Researcher: The target is a C-type lectin domain-containing protein from Percomorphaceae, possibly just one domain of it: RTHDSLLSCNKGEPHPYLTCDRGWEQHGGKCYYFSTSGRSWEESRYFCRRRGGDLVKIDSREEQMNFVDDHFWIGLTDVREEGKWLWVDGSPLDTSLTFWSGTEPDDWKDEHPDGEDCASMGEKHGAADLKCWFDRPCNMHQSIICEKPVEIGRY

The starting design is a 93-residue minibinder: MEKDVSKMSYEELVEYFKELEPMAEEILKYFEENKNASPEEIKKGLDILHLILRMIRRIVDKIHKIDKEMVKEMKVLMKRIDRVVDILERRLQ

Folding the sequences together gives this model.
């Protein structure tokens, strides 16, 4: 149930507010859905899309800071062209806003012969600069973070 | 039931998890035994299960560097909850 009765100090039109669907958690301008079930990158993307979202795209340092310190897929892959990382929305990776751990991604072909690597987030402990992304074989099983835009509610 | 974990000690966080665990288990058992639950009962169960998941995730964030064995236990419960949540969400469709 909405806050309509306490907020209706109001006789005018309903006041718009930002909202997320059941089970989604609002942070900033996005809604997030968390699952600890382990799935491949592609299965995780399907999981999110069935729920109206997609795998998370890291758009800011603040967003990078907010995630649980656990192993999650993020919506970043170079499957279309090796070494050319694209987010699930088709946008290219901004090299000024990356959080690769150590020398990642530096030699994906040795770990995945066909060069189809996917990005995951790892533990942030000991990483003051938040550099905790790893390239992983896309068929590994990782936990899932989905995102979608907040919605405007009018209750 | 939703508590602010930001100021809790390790002992308080573990105790809070031990409060949440039986609540989750009771709800999971109810829906396993009651295949005819109404959409309203399912929505209420989902609201509580999602709240419990959110709280456990915040506890894990606070203790993952302190007690990795307890975090493993918490994640086992989270996985069980996630599975039932997926089933219940499909029932609402």
């Amino acid at each position: 149930r909405t806050h309509d009765s306490l907020l209706s100090c109001n006789k005018g039109e309903p006041h718009p507010y930002l909202t997320c669907d059941r089970g989604w958690e609002q942070h900033g301008g996005k809604c997030y859905y968390f699952s600890t079930s382990g799935r491949s990158w592609e299965e995780s993307r399907y999981f999110c899309r069935r729920r109206g979202g997609d795998l998370v795209k890291i758009d800011s340092r603040e967003e990078q800071m907010n995630f649980v310190d656990d192993h999650f897929w993020i919506g970043l892959t170079d499957v279309r062209e090796e070494g050319k990382w694209l987010w699930v929305d088709g946008s290219p990776l901004d090299t000024s806003l990356t959080f690769w751990s150590g020398t990642e991604p530096d030699d994906w072909k040795d770990e995945h012969p066909d060069g189809e690597d996917c990005a995951s987030m790892g533990e942030k402990h000991g990483a003051a600069d938040l550099k905790c992304w790893f390239d992983r074989p896309c068929n590994m099983h990782q936990s899932i973070i989905c995102e979608k835009p907040v919605e405007i509610g009018r209750y | 039931m939703e508590k602010d974990v930001s100021k809790m000690s390790y002992e308080e966080l573990v105790e809070y998890f031990k409060e949440l665990e039986p609540m989750a288990e009771e709800i999971l058992k109810y829906f396993e035994e009651n295949k005819n639950a109404s959409p309203e009962e399912i929505k209420k169960g989902l609201d509580i299960l999602h709240l419990i998941l959110r709280m456990i995730r915040r506890i894990v964030d606070k203790i993952h560097k302190i007690d990795k064995e307890m975090v493993k236990e918490m994640k086992v419960l989270m996985k069980r909850i996630d599975r039932v949540v997926d089933i219940l969400e499909r029932r609402l469709q």

Where do they meet?

Modeller: The binder's helix 2 runs past target Arg22, Gly23, Glu25, Tyr33 and Phe34 to Val68 and Asp69. Helix 3 meets target Ser35, Thr36, Arg51 and Asp70, among others. These structures, and every verdict on whether binding improves, worsens or holds, are computed rather than measured.

Researcher: The first round is Asp86Glu, on helix 3. What happens?

Modeller: Binder Asp86 forms a salt bridge with target Arg51. The substitution is predicted to be beneficial, and this design becomes the current lead. Glu86 instead pairs with target Arg39, hydrogen-bonds to Ser37 and rests against Phe47. The extra methylene probably brings these partners within reach.

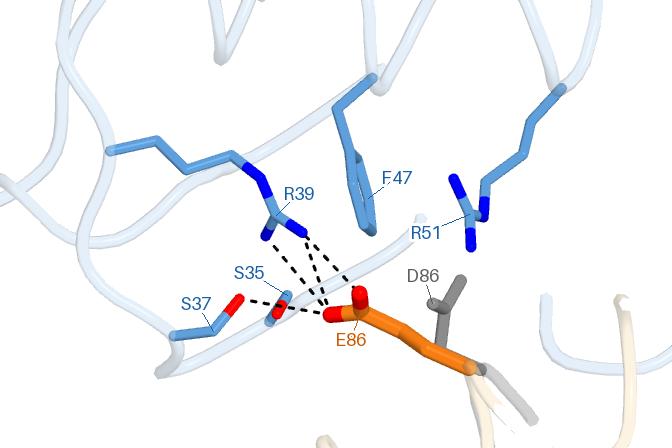
Asp86Glu, with the old side chain gray, the new one orange, and target Ser35, Ser37, Arg39, Phe47 and Arg51 blue. Here and below, any dashes link polar atoms that lie close in one sampled model; the discussion ignores those that don't recur across predictions.

Researcher: What about Asp47Trp with Lys79Glu?

Modeller: Asp47, on helix 2, pairs with target Arg22, while Lys79, on helix 3, touches target Thr36 and shares a backbone hydrogen bond with it. The variant ranks far worse than the current lead and has no reliable pose. Losing the salt bridge may matter, but the substitutions cannot be separated.

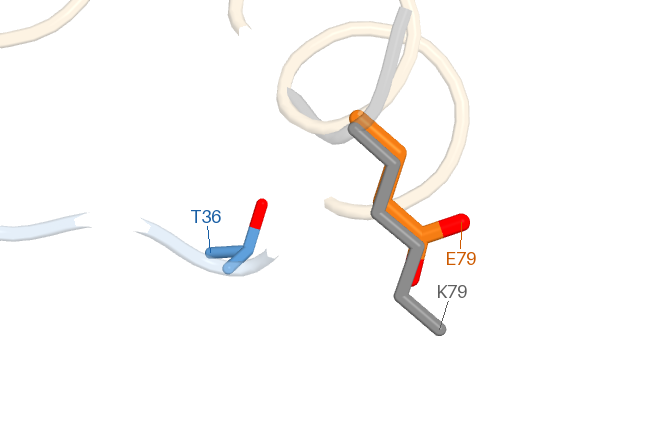
Lys79Glu near target Thr36, overlaid on the earlier pose.

Researcher: And His50Ser, Arg58Tyr and Glu89Ala together?

Modeller: On helix 2, His50 lies against target Arg22, Gly23 and Tyr33, and Arg58 grazes target Glu25. On helix 3, Glu89 hydrogen-bonds to target Tyr33 and pairs with Arg51. The combination is expected to reduce affinity sharply and is dropped. Its placement is uncertain, though serine and alanine plausibly give up both packing and a charge pair.

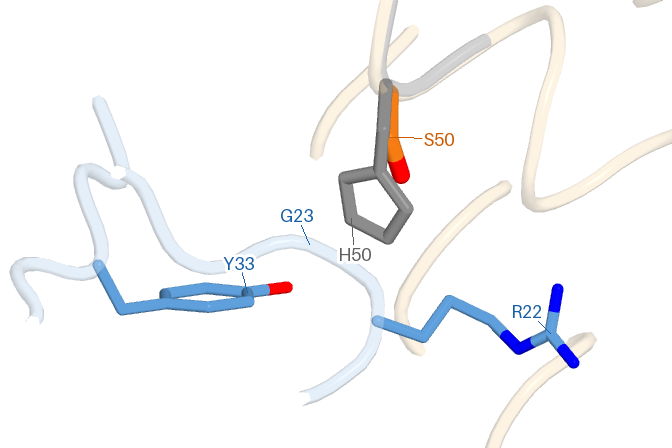
His50Ser with target Arg22, Gly23 and Tyr33, overlaid on the earlier pose.

Researcher: How do Lys43Asn and Leu53Lys fare?

Modeller: Both sit on helix 2, where Lys43 leans on target Arg22 and Leu53 has no consistent partner. This design scores above the current lead and replaces it. Asn43 hydrogen-bonds to target Arg22, including through backbone, and Lys53 bonds to the backbone of target Phe34. Binder Arg57 also gains a salt bridge to target Asp69, while some other contacts with Asp69 and Thr36 lapse. The new polar bonds probably outweigh those losses, though neither substitution can claim the credit alone.

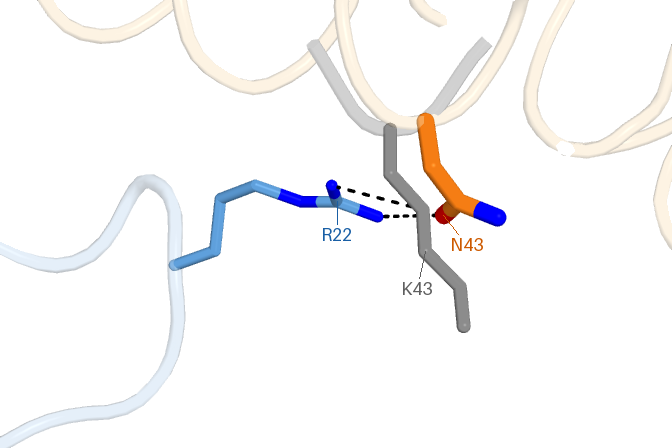
Lys43Asn beside target Arg22.

Researcher: What do Asp47Ser and Glu89Ala do?

Modeller: These binder acids pair with target Arg22 and Arg51, respectively. Replacing both is predicted to be strongly deleterious, so the current lead stands. No dependable pose emerges, perhaps because each contacting helix loses a charged anchor.

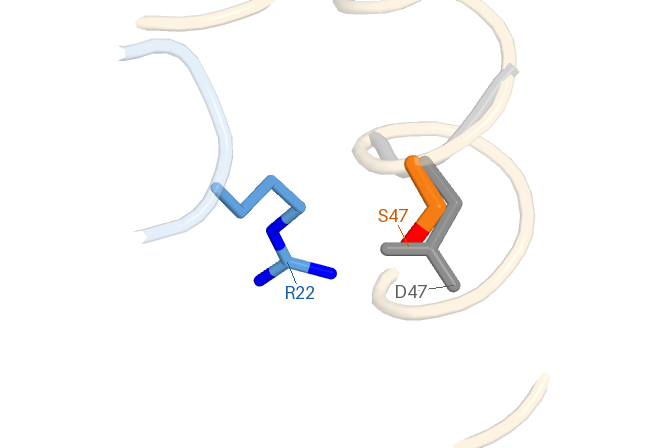
Asp47Ser beside target Arg22, overlaid on the earlier pose.

Researcher: And Asp47Tyr by itself?

Modeller: Here only the acid facing target Arg22 changes. The variant scores far below the current lead and cannot be placed with confidence. This isolates position 47 and suggests that an aromatic ring cannot stand in for the carboxylate, whether through lost charge or added bulk.

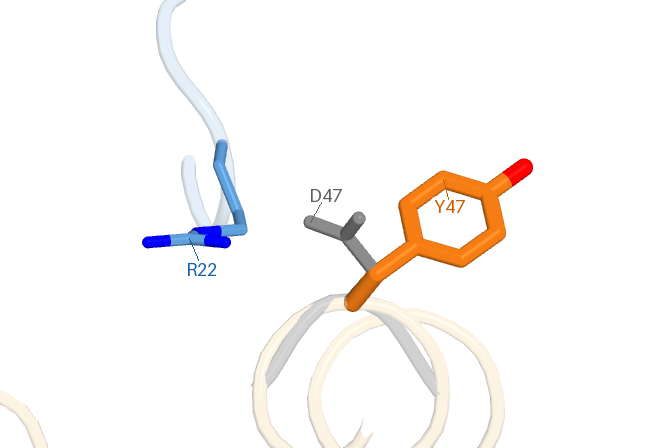
Asp47Tyr beside target Arg22, overlaid on the earlier pose.

Researcher: The next round combines Asn43Lys and Glu86Asp. What follows?

Modeller: Binder Asn43 hydrogen-bonds to target Arg22, and Glu86 engages target Ser37, Arg39 and Phe47. Restoring the starting residues ranks far worse. Asp86 returns to target Arg51, Lys43 only brushes target Arg22, and binder Leu46 loses its contact there. Lys53 is still present, so it apparently cannot sustain the improvement alone.

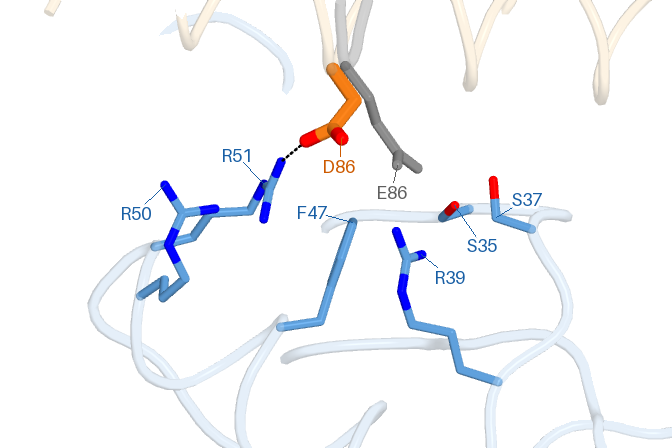
Glu86Asp among target Ser37, Arg39, Phe47 and Arg51.

Researcher: What about Glu86Arg with Gln93Leu?

Modeller: Glu86 has those same partners, and Gln93, at the binder's tail, scarcely reaches target Arg50. The pair is predicted to be very harmful and is not kept. The pose is unreliable, but an arginine facing target Arg39 and Arg51 would likely be repelled.

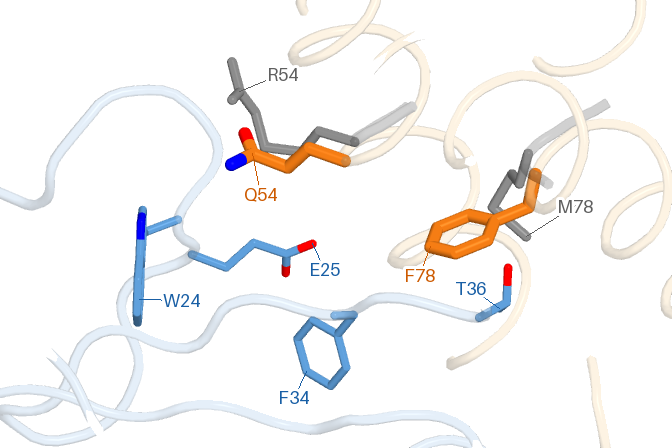
Researcher: Before that pair, though, comes the round with Asp47Pro, Arg54Gln and Met78Phe.

Modeller: On helix 2, Asp47 pairs with target Arg22 and Arg54 lies against target Glu25, while Met78, on helix 3, skims target Thr36. This variant ranks far worse than the same current lead, with no trustworthy pose. Proline removes the charge and may distort the helix, although the other substitutions could contribute.

Researcher: Can the Glu86Arg round be pinned on position 86?

Modeller: Only by inference, since Gln93Leu accompanies it.

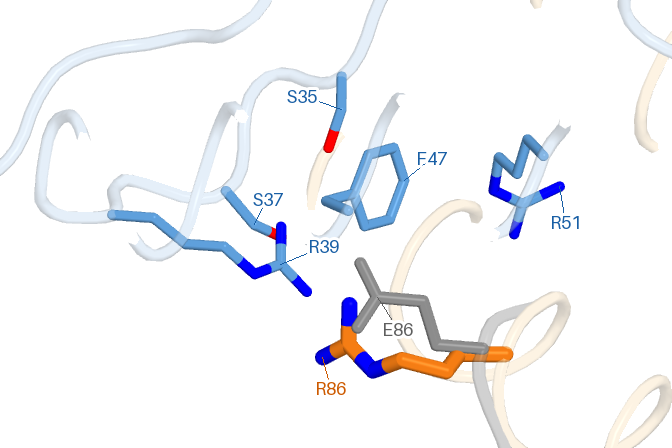
Glu86Arg among target Ser37, Arg39, Phe47 and Arg51.

Researcher: What does Asp61Gln do?

Modeller: Asp61, on helix 2, touches target Val68 and sits near the like-charged Asp69. The substitution is predicted to be neutral, and the current lead is unchanged. Gln61 keeps the Val68 contact, and removing the like charge brings no evident gain, so that repulsion seems minor.

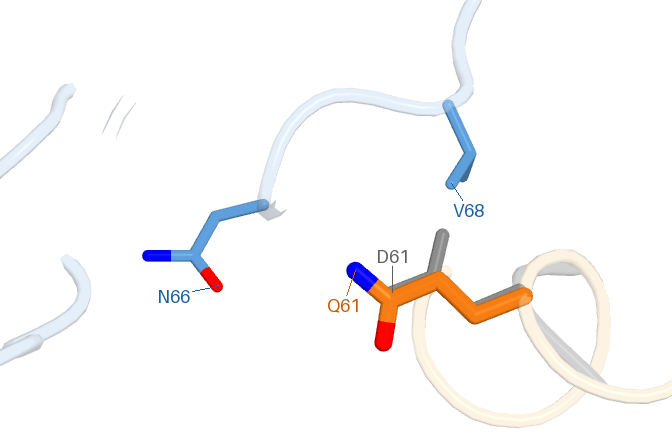
Asp61Gln near target Asn66 and Val68.

Researcher: And Asp82Glu, Glu86Asp and Glu89Lys?

Modeller: All lie on helix 3. Asp82 hydrogen-bonds to the backbone and side chain of target Thr36, while Glu86 and Glu89 pair with target Arg39 and Arg51. The set is expected to reduce affinity greatly and is discarded. Without a credible pose, altered reach at two acids and charge reversal at the third remain only likely causes.

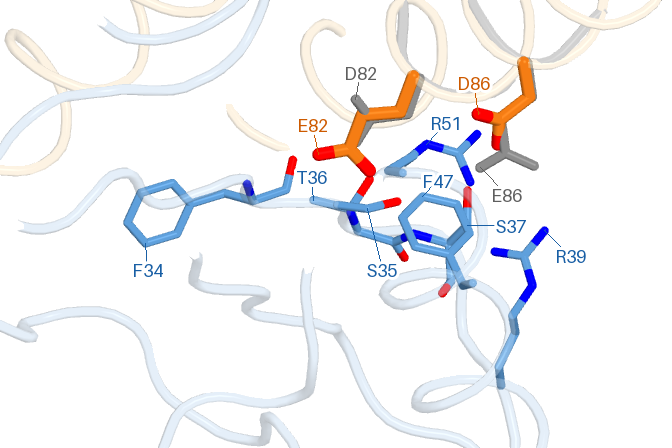
Glu86Asp and Asp82Glu with target Thr36, Ser37, Arg39 and Arg51, overlaid on the earlier pose.

Researcher: How does Asp82Gln fare alone?

Modeller: It replaces the acid bonded to target Thr36, and scores far below the current lead. The binder shifts, with Gln82 hydrogen-bonding to target Tyr33 and touching Ser35. Binder Glu86 and Glu89 gain hydrogen bonds to target Ser35 and Tyr33, respectively, but binder His50 leaves Tyr33. The new bonds apparently cannot replace the short aspartate's fit against Thr36.

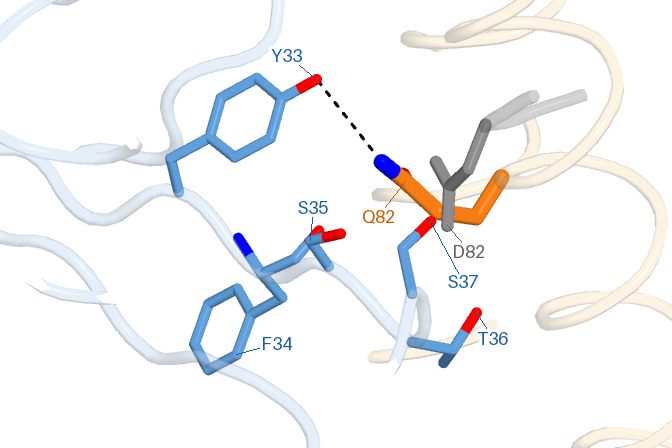
Asp82Gln with target Tyr33, Phe34, Ser35, Thr36 and Ser37.

Researcher: What about Arg57Gln with Gln93Asp?

Modeller: Arg57, on helix 2, bridges target Glu25 and Asp69 and rests on Phe34, whereas binder Gln93 hardly meets target Arg50. The pair is predicted to be highly deleterious and is left behind. No clear pose results. Losing the positive charge between two target acids is the likelier cause, though it is not isolated.

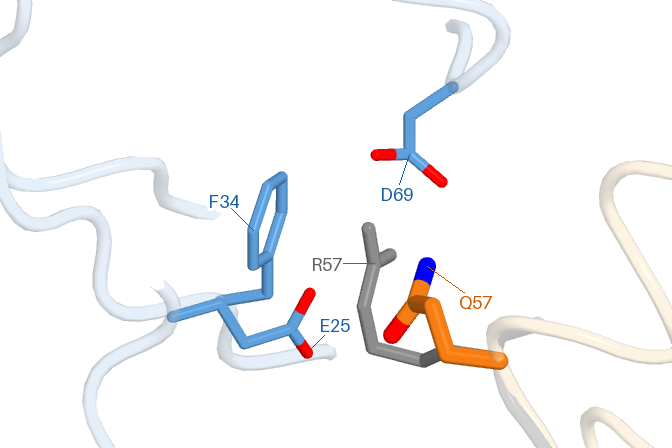
Arg57Gln with target Glu25, Phe34 and Asp69, overlaid on the earlier pose.

Researcher: And Val85Asn with Glu86Gln?

Modeller: Val85, on helix 3, lightly touches target Tyr33, and Glu86 holds target Ser37, Arg39 and Phe47. The variant ranks far worse than the current lead. Asn85 finds no stable partner and Gln86 only grazes target Arg39, Phe47 and Arg51, although binder Met78 regains contact with target Thr36. Glutamine has glutamate's length, so charge probably matters, but asparagine at 85 may also unsettle the helix.

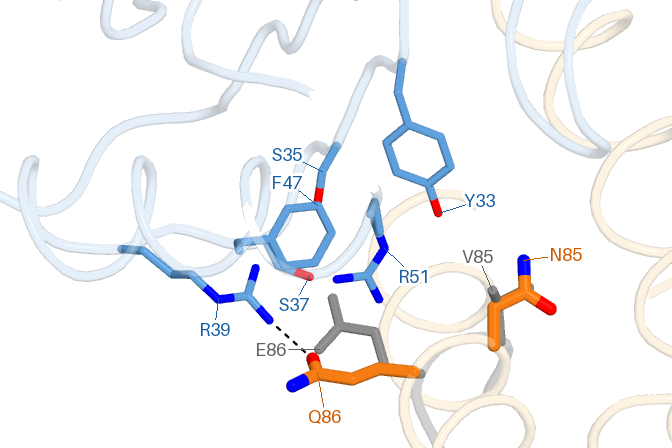
Glu86Gln and Val85Asn with target Tyr33, Ser37, Arg39, Phe47 and Arg51.

Researcher: What comes of His50Phe, Asp61Gln and Lys75Tyr?

Modeller: Binder His50 covers target Arg22, Gly23 and Tyr33, Asp61 touches target Val68, and Lys75, on helix 3, pairs with target Asp70. Together the substitutions are expected to enhance affinity, and all are kept. Phe50 and Gln61 retain those packing partners, while Tyr75 trades the salt bridge for contact with target Thr36 and a hydrogen bond to Asp69. Since Asp61Gln alone appears harmless but no help, better packing by one or both aromatic rings is a reasonable inference.

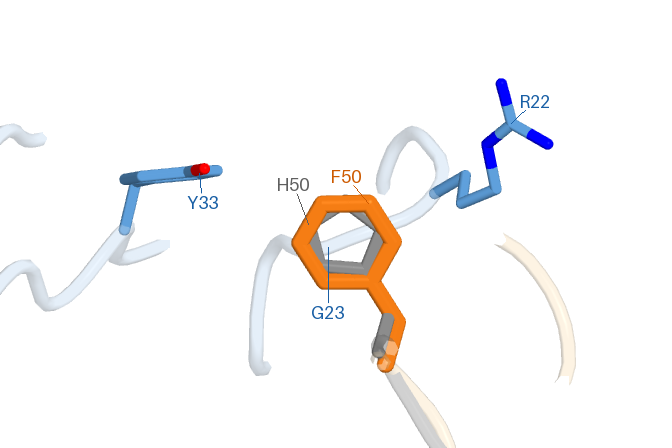
His50Phe against target Arg22, Gly23 and Tyr33.

Researcher: Which design is best overall?

Modeller: That one, carrying Lys43Asn, His50Phe, Leu53Lys, Asp61Gln, Lys75Tyr and Asp86Glu. It ranks far better than the start, and its interface is confidently predicted. Its sequence is: MEKDVSKMSYEELVEYFKELEPMAEEILKYFEENKNASPEEINKGLDILFLIKRMIRRIVQKIHKIDKEMVKEMYVLMKRIDRVVEILERRLQ

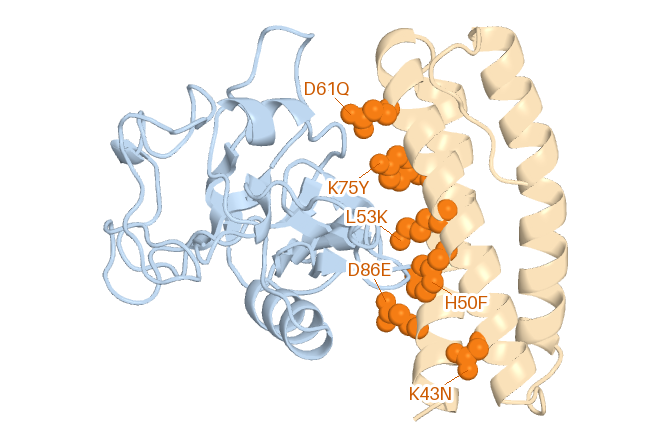
The final complex, with the target pale blue, the binder pale orange and side chains that differ from the start as orange spheres.

Researcher: So what does this target want from a binder?

Modeller: The predictions favor well-placed acids: Asp47 facing target Arg22, the short Asp82 at target Thr36, and the longer Glu86 reaching target Ser37 and Arg39. Single substitutions support each of these. They also favor keeping Glu89 opposite target Arg51 and Arg57 between target Glu25 and Asp69, though that evidence comes from combined changes.

Around these anchors, the favored combinations put hydrogen-bonding side chains at binder positions 43 and 53 and aromatic rings at 50 and 75, while position 61 accepts aspartate or glutamine. The predictions argue against neutralizing or reversing the anchoring charges, and against treating aspartate and glutamate as interchangeable, since one methylene can change an acid's partners.